The surface in play on the target, a DUF2283 domain-containing protein from Actinomycetes, is a set of β-strands and their connecting loops, where nonpolar side chains lie among polar and charged ones.

Target sequence: MTPIRVRYDADADAAYFCFADVIHPGEAVLTVPVGGVSIDGIVNLDVDAQGRLLGLEVLNARRLLRPEILPSE

Starting minibinder, 86 residues: MRIRWEVRPLVPLSDEQLEKYERYREFLERFIRENADELRAPNLLIRSIEDEDGNRIVYTPIGGRINIVVIDREGEVFQYVATLED

Modelled complex:
Amino acid sequence: MTPIRVRYDADADAAYFCFADVIHPGEAVLTVPVGGVSIDGIVNLDVDAQGRLLGLEVLNARRLLRPEILPSE
Amino acid sequence: MRIRWEVRPLVPLSDEQLEKYERYREFLERFIRENADELRAPNLLIRSIEDEDGNRIVYTPIGGRINIVVIDREGEVFQYVATLED
């Protein structure tokens, strides 16, 4: 099982879950905002041309994620 | 270089909010053009800056496709997706 890397920017309170080691120009073709309702934050999905998830972006990360998920600052 | 904007607001905006949305987009377009080489890099780096008006801009460059969130001084949140095209 390959571990998923999490990047975290404390100033922005933003985390990125990386499903690829690197994303090259042109690979990400779609960003799907997770819309609707009662999420007190922003969740976006980045998707490649084959419909596969490249990553997941979370803003307001300290509210939306359990603390053990976030890397140490 | 051309910039293609893909994402509309998820909820209806008032006239005041639409003015902010477009004004912030105009700033973002200048910012992207000034930093295009860095923003095309293939690495996944979430970054944030504060503009001269105190708005926080959180952006995630994804190989020439940029997820952008503006959190203005009033706490309102605006989202954009920009794609850099040659």

Binding is judged from predicted interfaces, so structures and outcomes alike are computed, not measured. Every substitution is made in the incumbent, the best binder so far.

## Trial 1

Q: R40F+I46T alters helix 1 and strand 2 of the starting design, which has no reliable docking position. Is predicted binding stronger or weaker?

A: Weaker, so the start stays. The variant also lacks a reliable position, leaving no contacts to explain why.

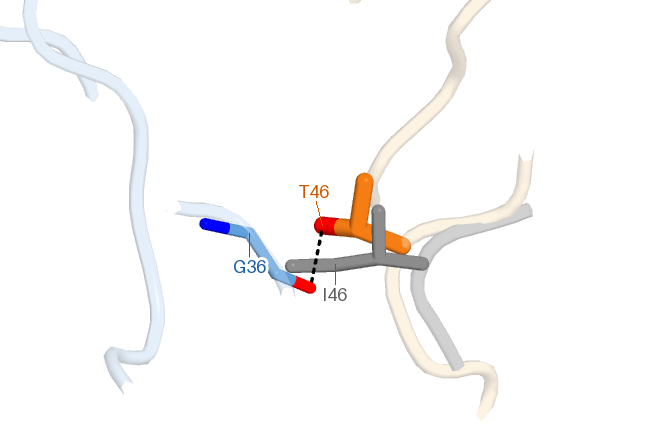
I46T near target Gly36, with the binders superimposed, the old side chain gray, the new orange and the target blue. The close-ups each come from a single predicted structure, whose polar contacts are dashed; the text counts only contacts that most of the models share.

## Trial 2

Q: T60R+N67Q+Q79R lengthens side chains on strands 3, 4 and 5. Should we worry about binding?

A: Yes, it is predicted to worsen. Docking remains uncertain, and the substitutions are dropped.

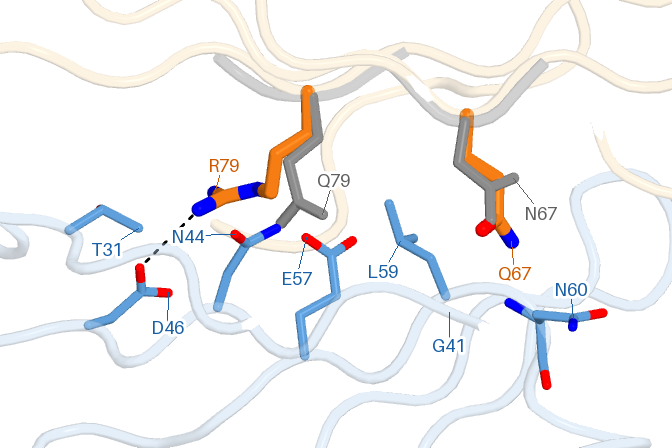
N67Q and Q79R, with the binders superimposed, near target Thr31, Asn44, Asp46 and Glu57.

## Trial 3

Q: P42A+T60I changes a loop and strand 3. Does the variant retain less affinity than the incumbent?

A: No, predicted affinity is about the same, and docking is still unresolved. The start remains the incumbent.

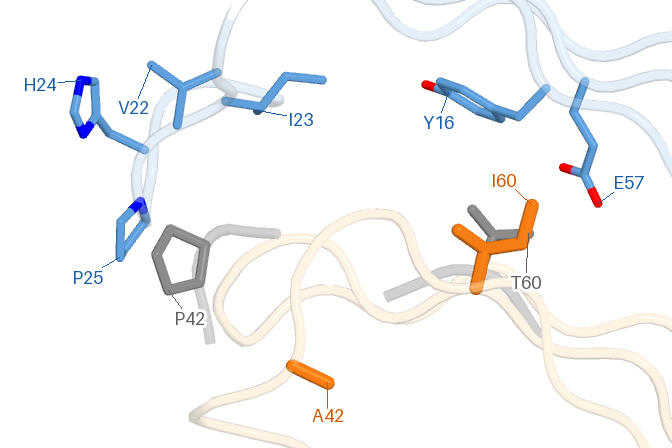
T60I and P42A with target Tyr16, Ile23 and Glu57.

## Trial 4

Q: R8L swaps a charged loop residue for a nonpolar one. Stronger or weaker?

A: Stronger, by prediction, and R8L is kept. The binder now docks reliably, with Leu8 against target Thr31 and Pro33. Leucine probably suits the threonine methyl and proline ring better than arginine does.

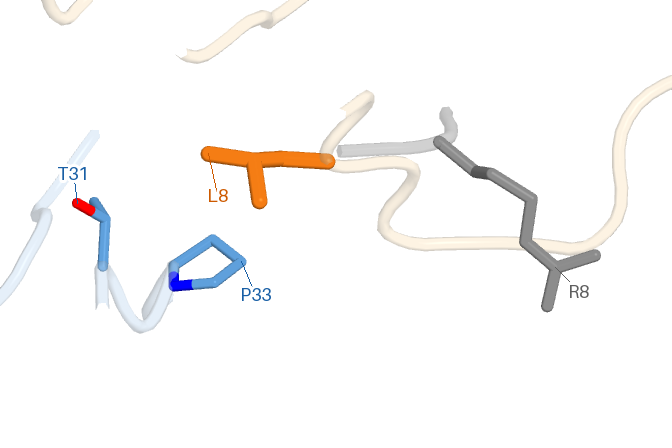
R8L beside target Thr31 and Pro33.

## Trial 5

Q: L8M+G63A+V81L replaces Leu8, loop residue Gly63, which grazes target Ile23 through Gly26, and Val81 on strand 5, which meets target Thr31. Might binding suffer?

A: Yes, it is predicted to weaken, and the incumbent stays. Reliable docking is lost. Crowding or methionine's flexibility could be responsible, but no substitution is isolated.

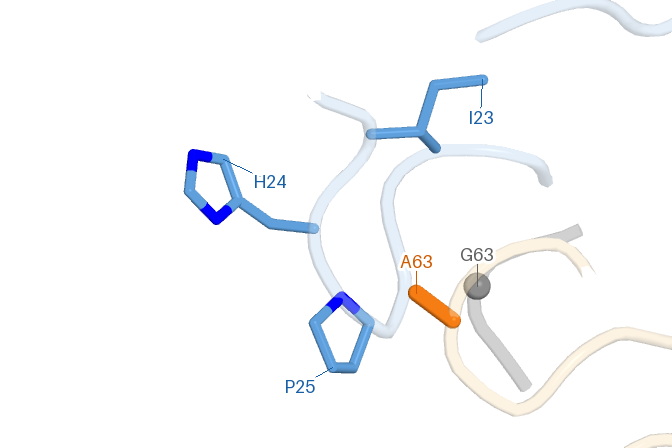
G63A beside target Ile23, His24 and Pro25.

## Trial 6

Q: Q79F replaces a strand 5 glutamine that hydrogen-bonds to target Asn44. Does affinity fall?

A: Yes, predicted affinity falls, so Gln79 stays. Docking becomes uncertain, plausibly because the bulky ring offers Asn44 no comparable hydrogen bond.

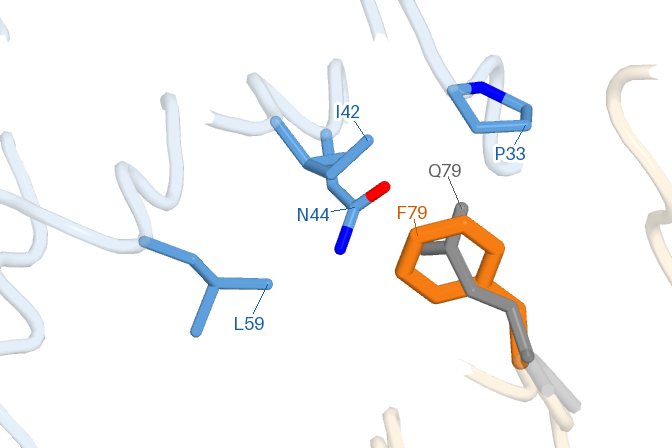
Q79F among target Pro33, Ile42, Asn44 and Leu59.

## Trial 7

Q: V7I+V77P changes Val7 on strand 1, which has no lasting target contact, and Val77 on strand 5, which touches target Ile42. Which word fits, stronger or weaker?

A: Stronger in the model, and both carry forward. Pro77 still touches Ile42, Ile7 stays off the interface, and binder Leu10 gains target Gly35. A shift in backbone shape may help, though neither substitution can claim the credit.

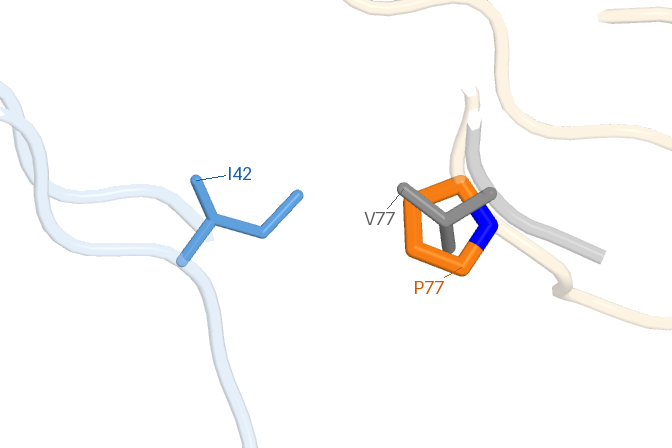
V77P beside target Ile42.

## Trial 8

Q: L10I+R65Q alters loop residue Leu10, lying against target Pro33, Val34 and Gly35, and Arg65 on strand 4, which covers target Ala28 through Leu30 and hydrogen-bonds to Thr31. Is there cause for concern?

A: Yes, computed binding worsens, and neither is kept. Ile10 loses Val34, Gln65 loses Val29 and Leu30, and binder Leu8 leaves Thr31. Thinner packing seems to outweigh a new backbone hydrogen bond between binder Gly63 and target Gly26.

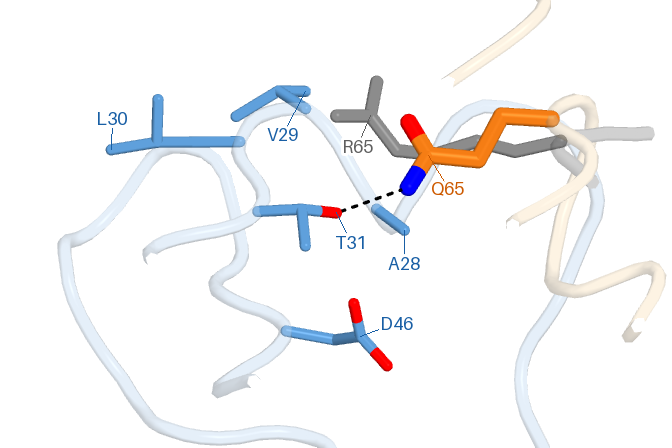
R65Q with target Ala28, Val29, Leu30 and Thr31.

## Trial 9

Q: P61V+I62R changes strand 3, where Pro61 makes no persistent contact and Ile62 rests on target Tyr16 and Ile23. Does this variant hold less affinity?

A: No, it is predicted to hold more and becomes the incumbent. Arg62 preserves that packing and forms a salt bridge with target Asp46, while binder Arg56 gains a hydrogen bond to the target's Ala12 backbone. The charge pair is a likely contributor, although other contacts shift and removing proline may also matter.

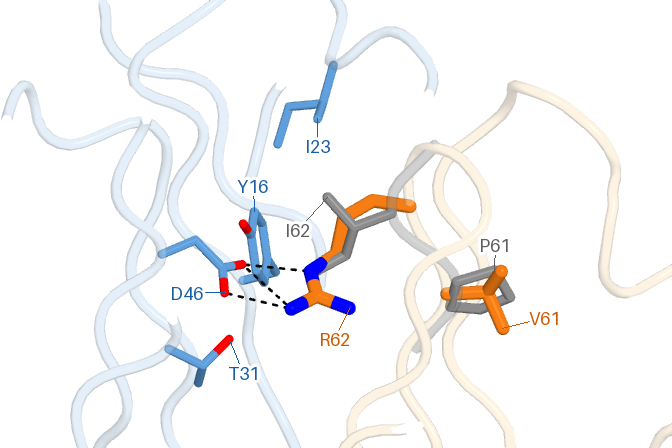
I62R and P61V with target Tyr16, Ile23 and Asp46.

## Trial 10

Q: V69T puts a hydroxyl on strand 4, where valine touches target Ile42 and Leu59. Is binding stronger or weaker?

A: It is modelled as stronger, and Thr69 is kept. It retains only Leu59, while binder Leu10 picks up target Val34 and Ile42. This repacking may explain the gain, despite some packing lost at binder Arg65 and Asn67.

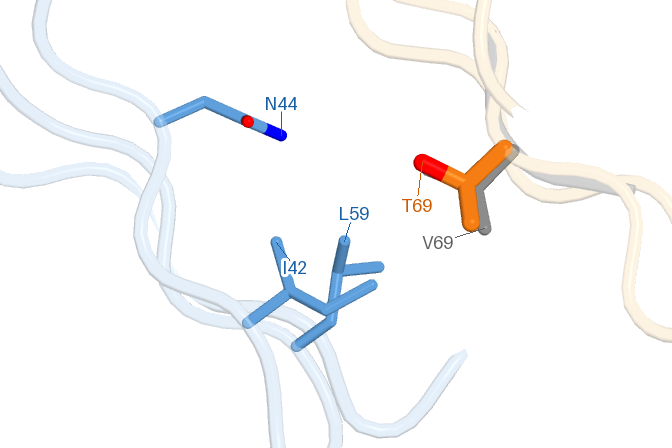
V69T near target Ile42, Asn44 and Leu59.

## Trial 11

Q: R56F+R62K+P77Y replaces the partners of target Ala12, Asp46 and Ile42, respectively. Could that wreck binding?

A: Yes, predicted binding is far worse, and the incumbent stands. No dependable docking remains. Lysine may pair less well with Asp46, or the rings may not fit, but these effects cannot be separated.

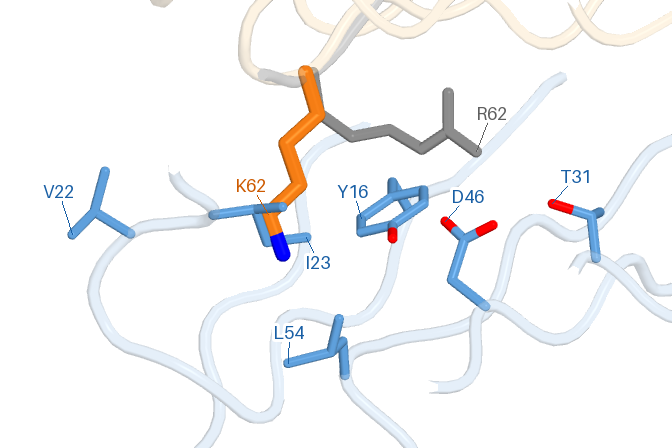
R62K, with the binders superimposed, near target Tyr16, Ile23 and Asp46.

## Trial 12

Q: R56Y+T60N changes strand 3, where Arg56 bonds to target Ala12, and Thr60 touches target Tyr16 and hydrogen-bonds to Glu57. Is less affinity retained?

A: Yes, less is predicted, so both are dropped. Tyr56 bonds to the target's Asp11 backbone instead. Asn60 keeps Glu57 but loses Tyr16, and binder Leu10 loses target Val34. The lost nonpolar contact may be the cost.

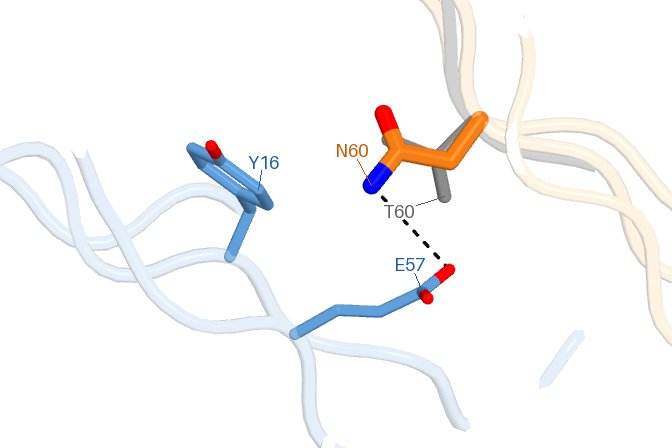
T60N with target Tyr16 and Glu57.

## Trial 13

Q: E26A removes a helix 1 charge that has no regular target contact. Stronger or weaker?

A: Neither; predicted binding is about equal, and the incumbent stays. Ala26 also misses the target, which probably explains the indifference.

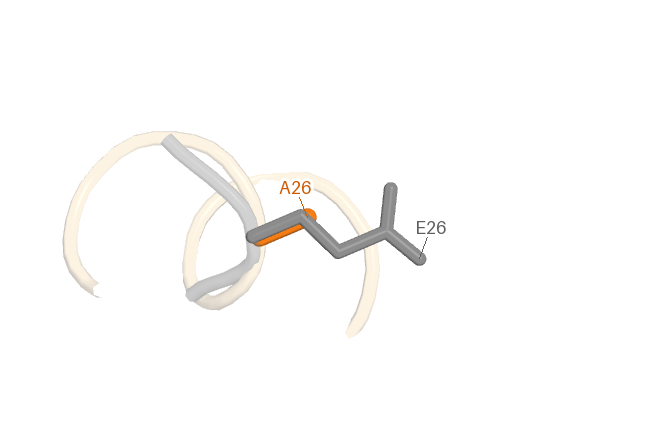
E26A, with no target residue near enough to draw.

## Trial 14

Q: L13P+E22R+N67S changes loop and helix 1 residues outside the interface, plus Asn67 on strand 4, which hydrogen-bonds to target Glu57. Should we fear for binding?

A: No, it is expected to improve, and all three carry forward. Ser67 only brushes target Thr31 and Glu57, while Pro13 and Arg22 make no lasting contact. The contacts do not explain this gain.

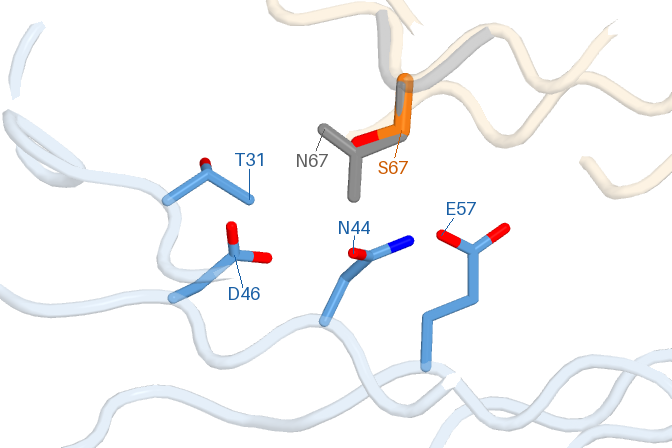
N67S near target Thr31, Asn44, Asp46 and Glu57.

## Trial 15

Q: L8F enlarges the loop residue resting on target Thr31 and Pro33. Does it leave less affinity than the incumbent has?

A: Yes, far less in the prediction, so Leu8 stays. Phe8 touches the same residues, but binder Leu10 loses target Ile42, suggesting that the ring displaces the loop.

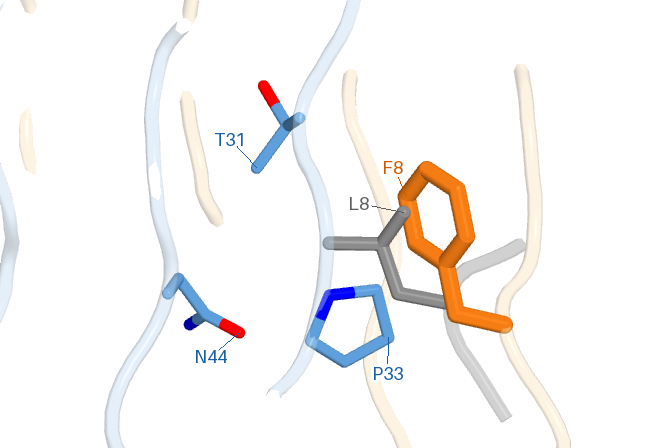
L8F beside target Thr31, Pro33 and Asn44.

## Trial 16

Q: L44F+I46Y+R62M replaces loop residue Leu44 (against target Arg7 and Tyr16), Ile46 (against target Arg7, Asp9, Ala14 and Ala15) and the salt-bridging Arg62. Does binding come out stronger or weaker?

A: Far weaker, as modelled, and the set is discarded. The rings find new contacts, but Met62 cannot form a salt bridge with target Asp46, and binder Leu8 loses target Pro33. Lost charge, added bulk or both may be responsible.

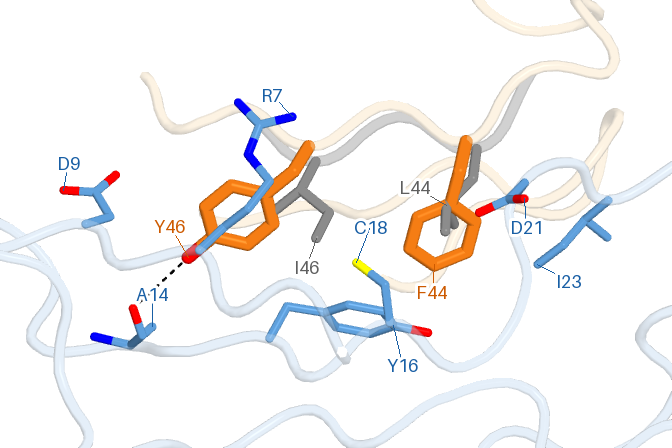
I46Y and L44F, with the binders superimposed, near target Arg7, Asp9, Ala14 and Tyr16.

## Trial 17

Q: L44I+S48G changes Leu44, against target Arg7 and Tyr16, and Ser48 on strand 2, against target Ala12. Is binding at risk?

A: No, predicted binding is about unchanged, and the incumbent stays. Ile44 adds target Cys18 and a backbone hydrogen bond to Arg7, while Gly48 only skims target Asp9 and Ala12. Gain and loss may cancel.

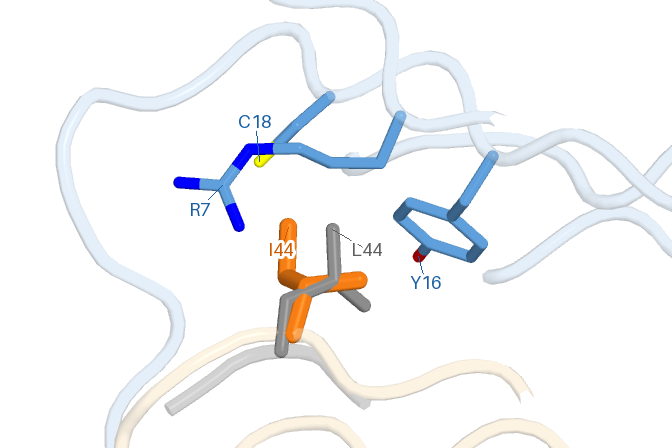
L44I with target Arg7, Tyr16 and Cys18.

## What the target wants

The best design comes from trial 14, carries V7I+R8L+L13P+E22R+P61V+I62R+N67S+V69T+V77P, and is predicted to bind far better than the start.

Final sequence: MRIRWEILPLVPPSDEQLEKYRRYREFLERFIRENADELRAPNLLIRSIEDEDGNRIVYTVRGGRISITVIDREGEPFQYVATLED

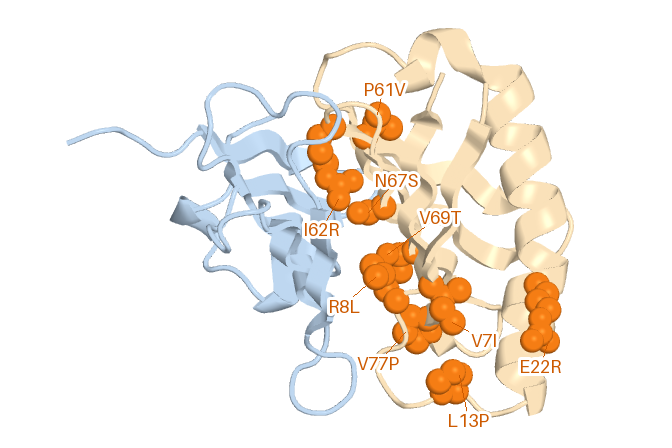
The final complex, with the target pale blue, the binder pale orange and side chains that differ from the start as orange spheres.

The predictions favor leucines at binder positions 8 and 10, covering target Thr31, Pro33 through Gly35, and Ile42, with the clearest evidence for Leu8. Nonaromatic packing from binder Leu44, Ile46, Val58, Pro77 and Val81 extends the interface, and threonine is preferred to valine at 69.

They also favor side chains that both pack and make a polar bond: binder Gln79 with target Asn44 and, on evidence from combined substitutions only, binder Arg62 with target Asp46, Thr60 with target Glu57, and Arg65 with target Thr31.

They argue against phenylalanine at 8 or 79. Every other variant that added an aromatic ring also fared worse in prediction, although accompanying substitutions may share the blame.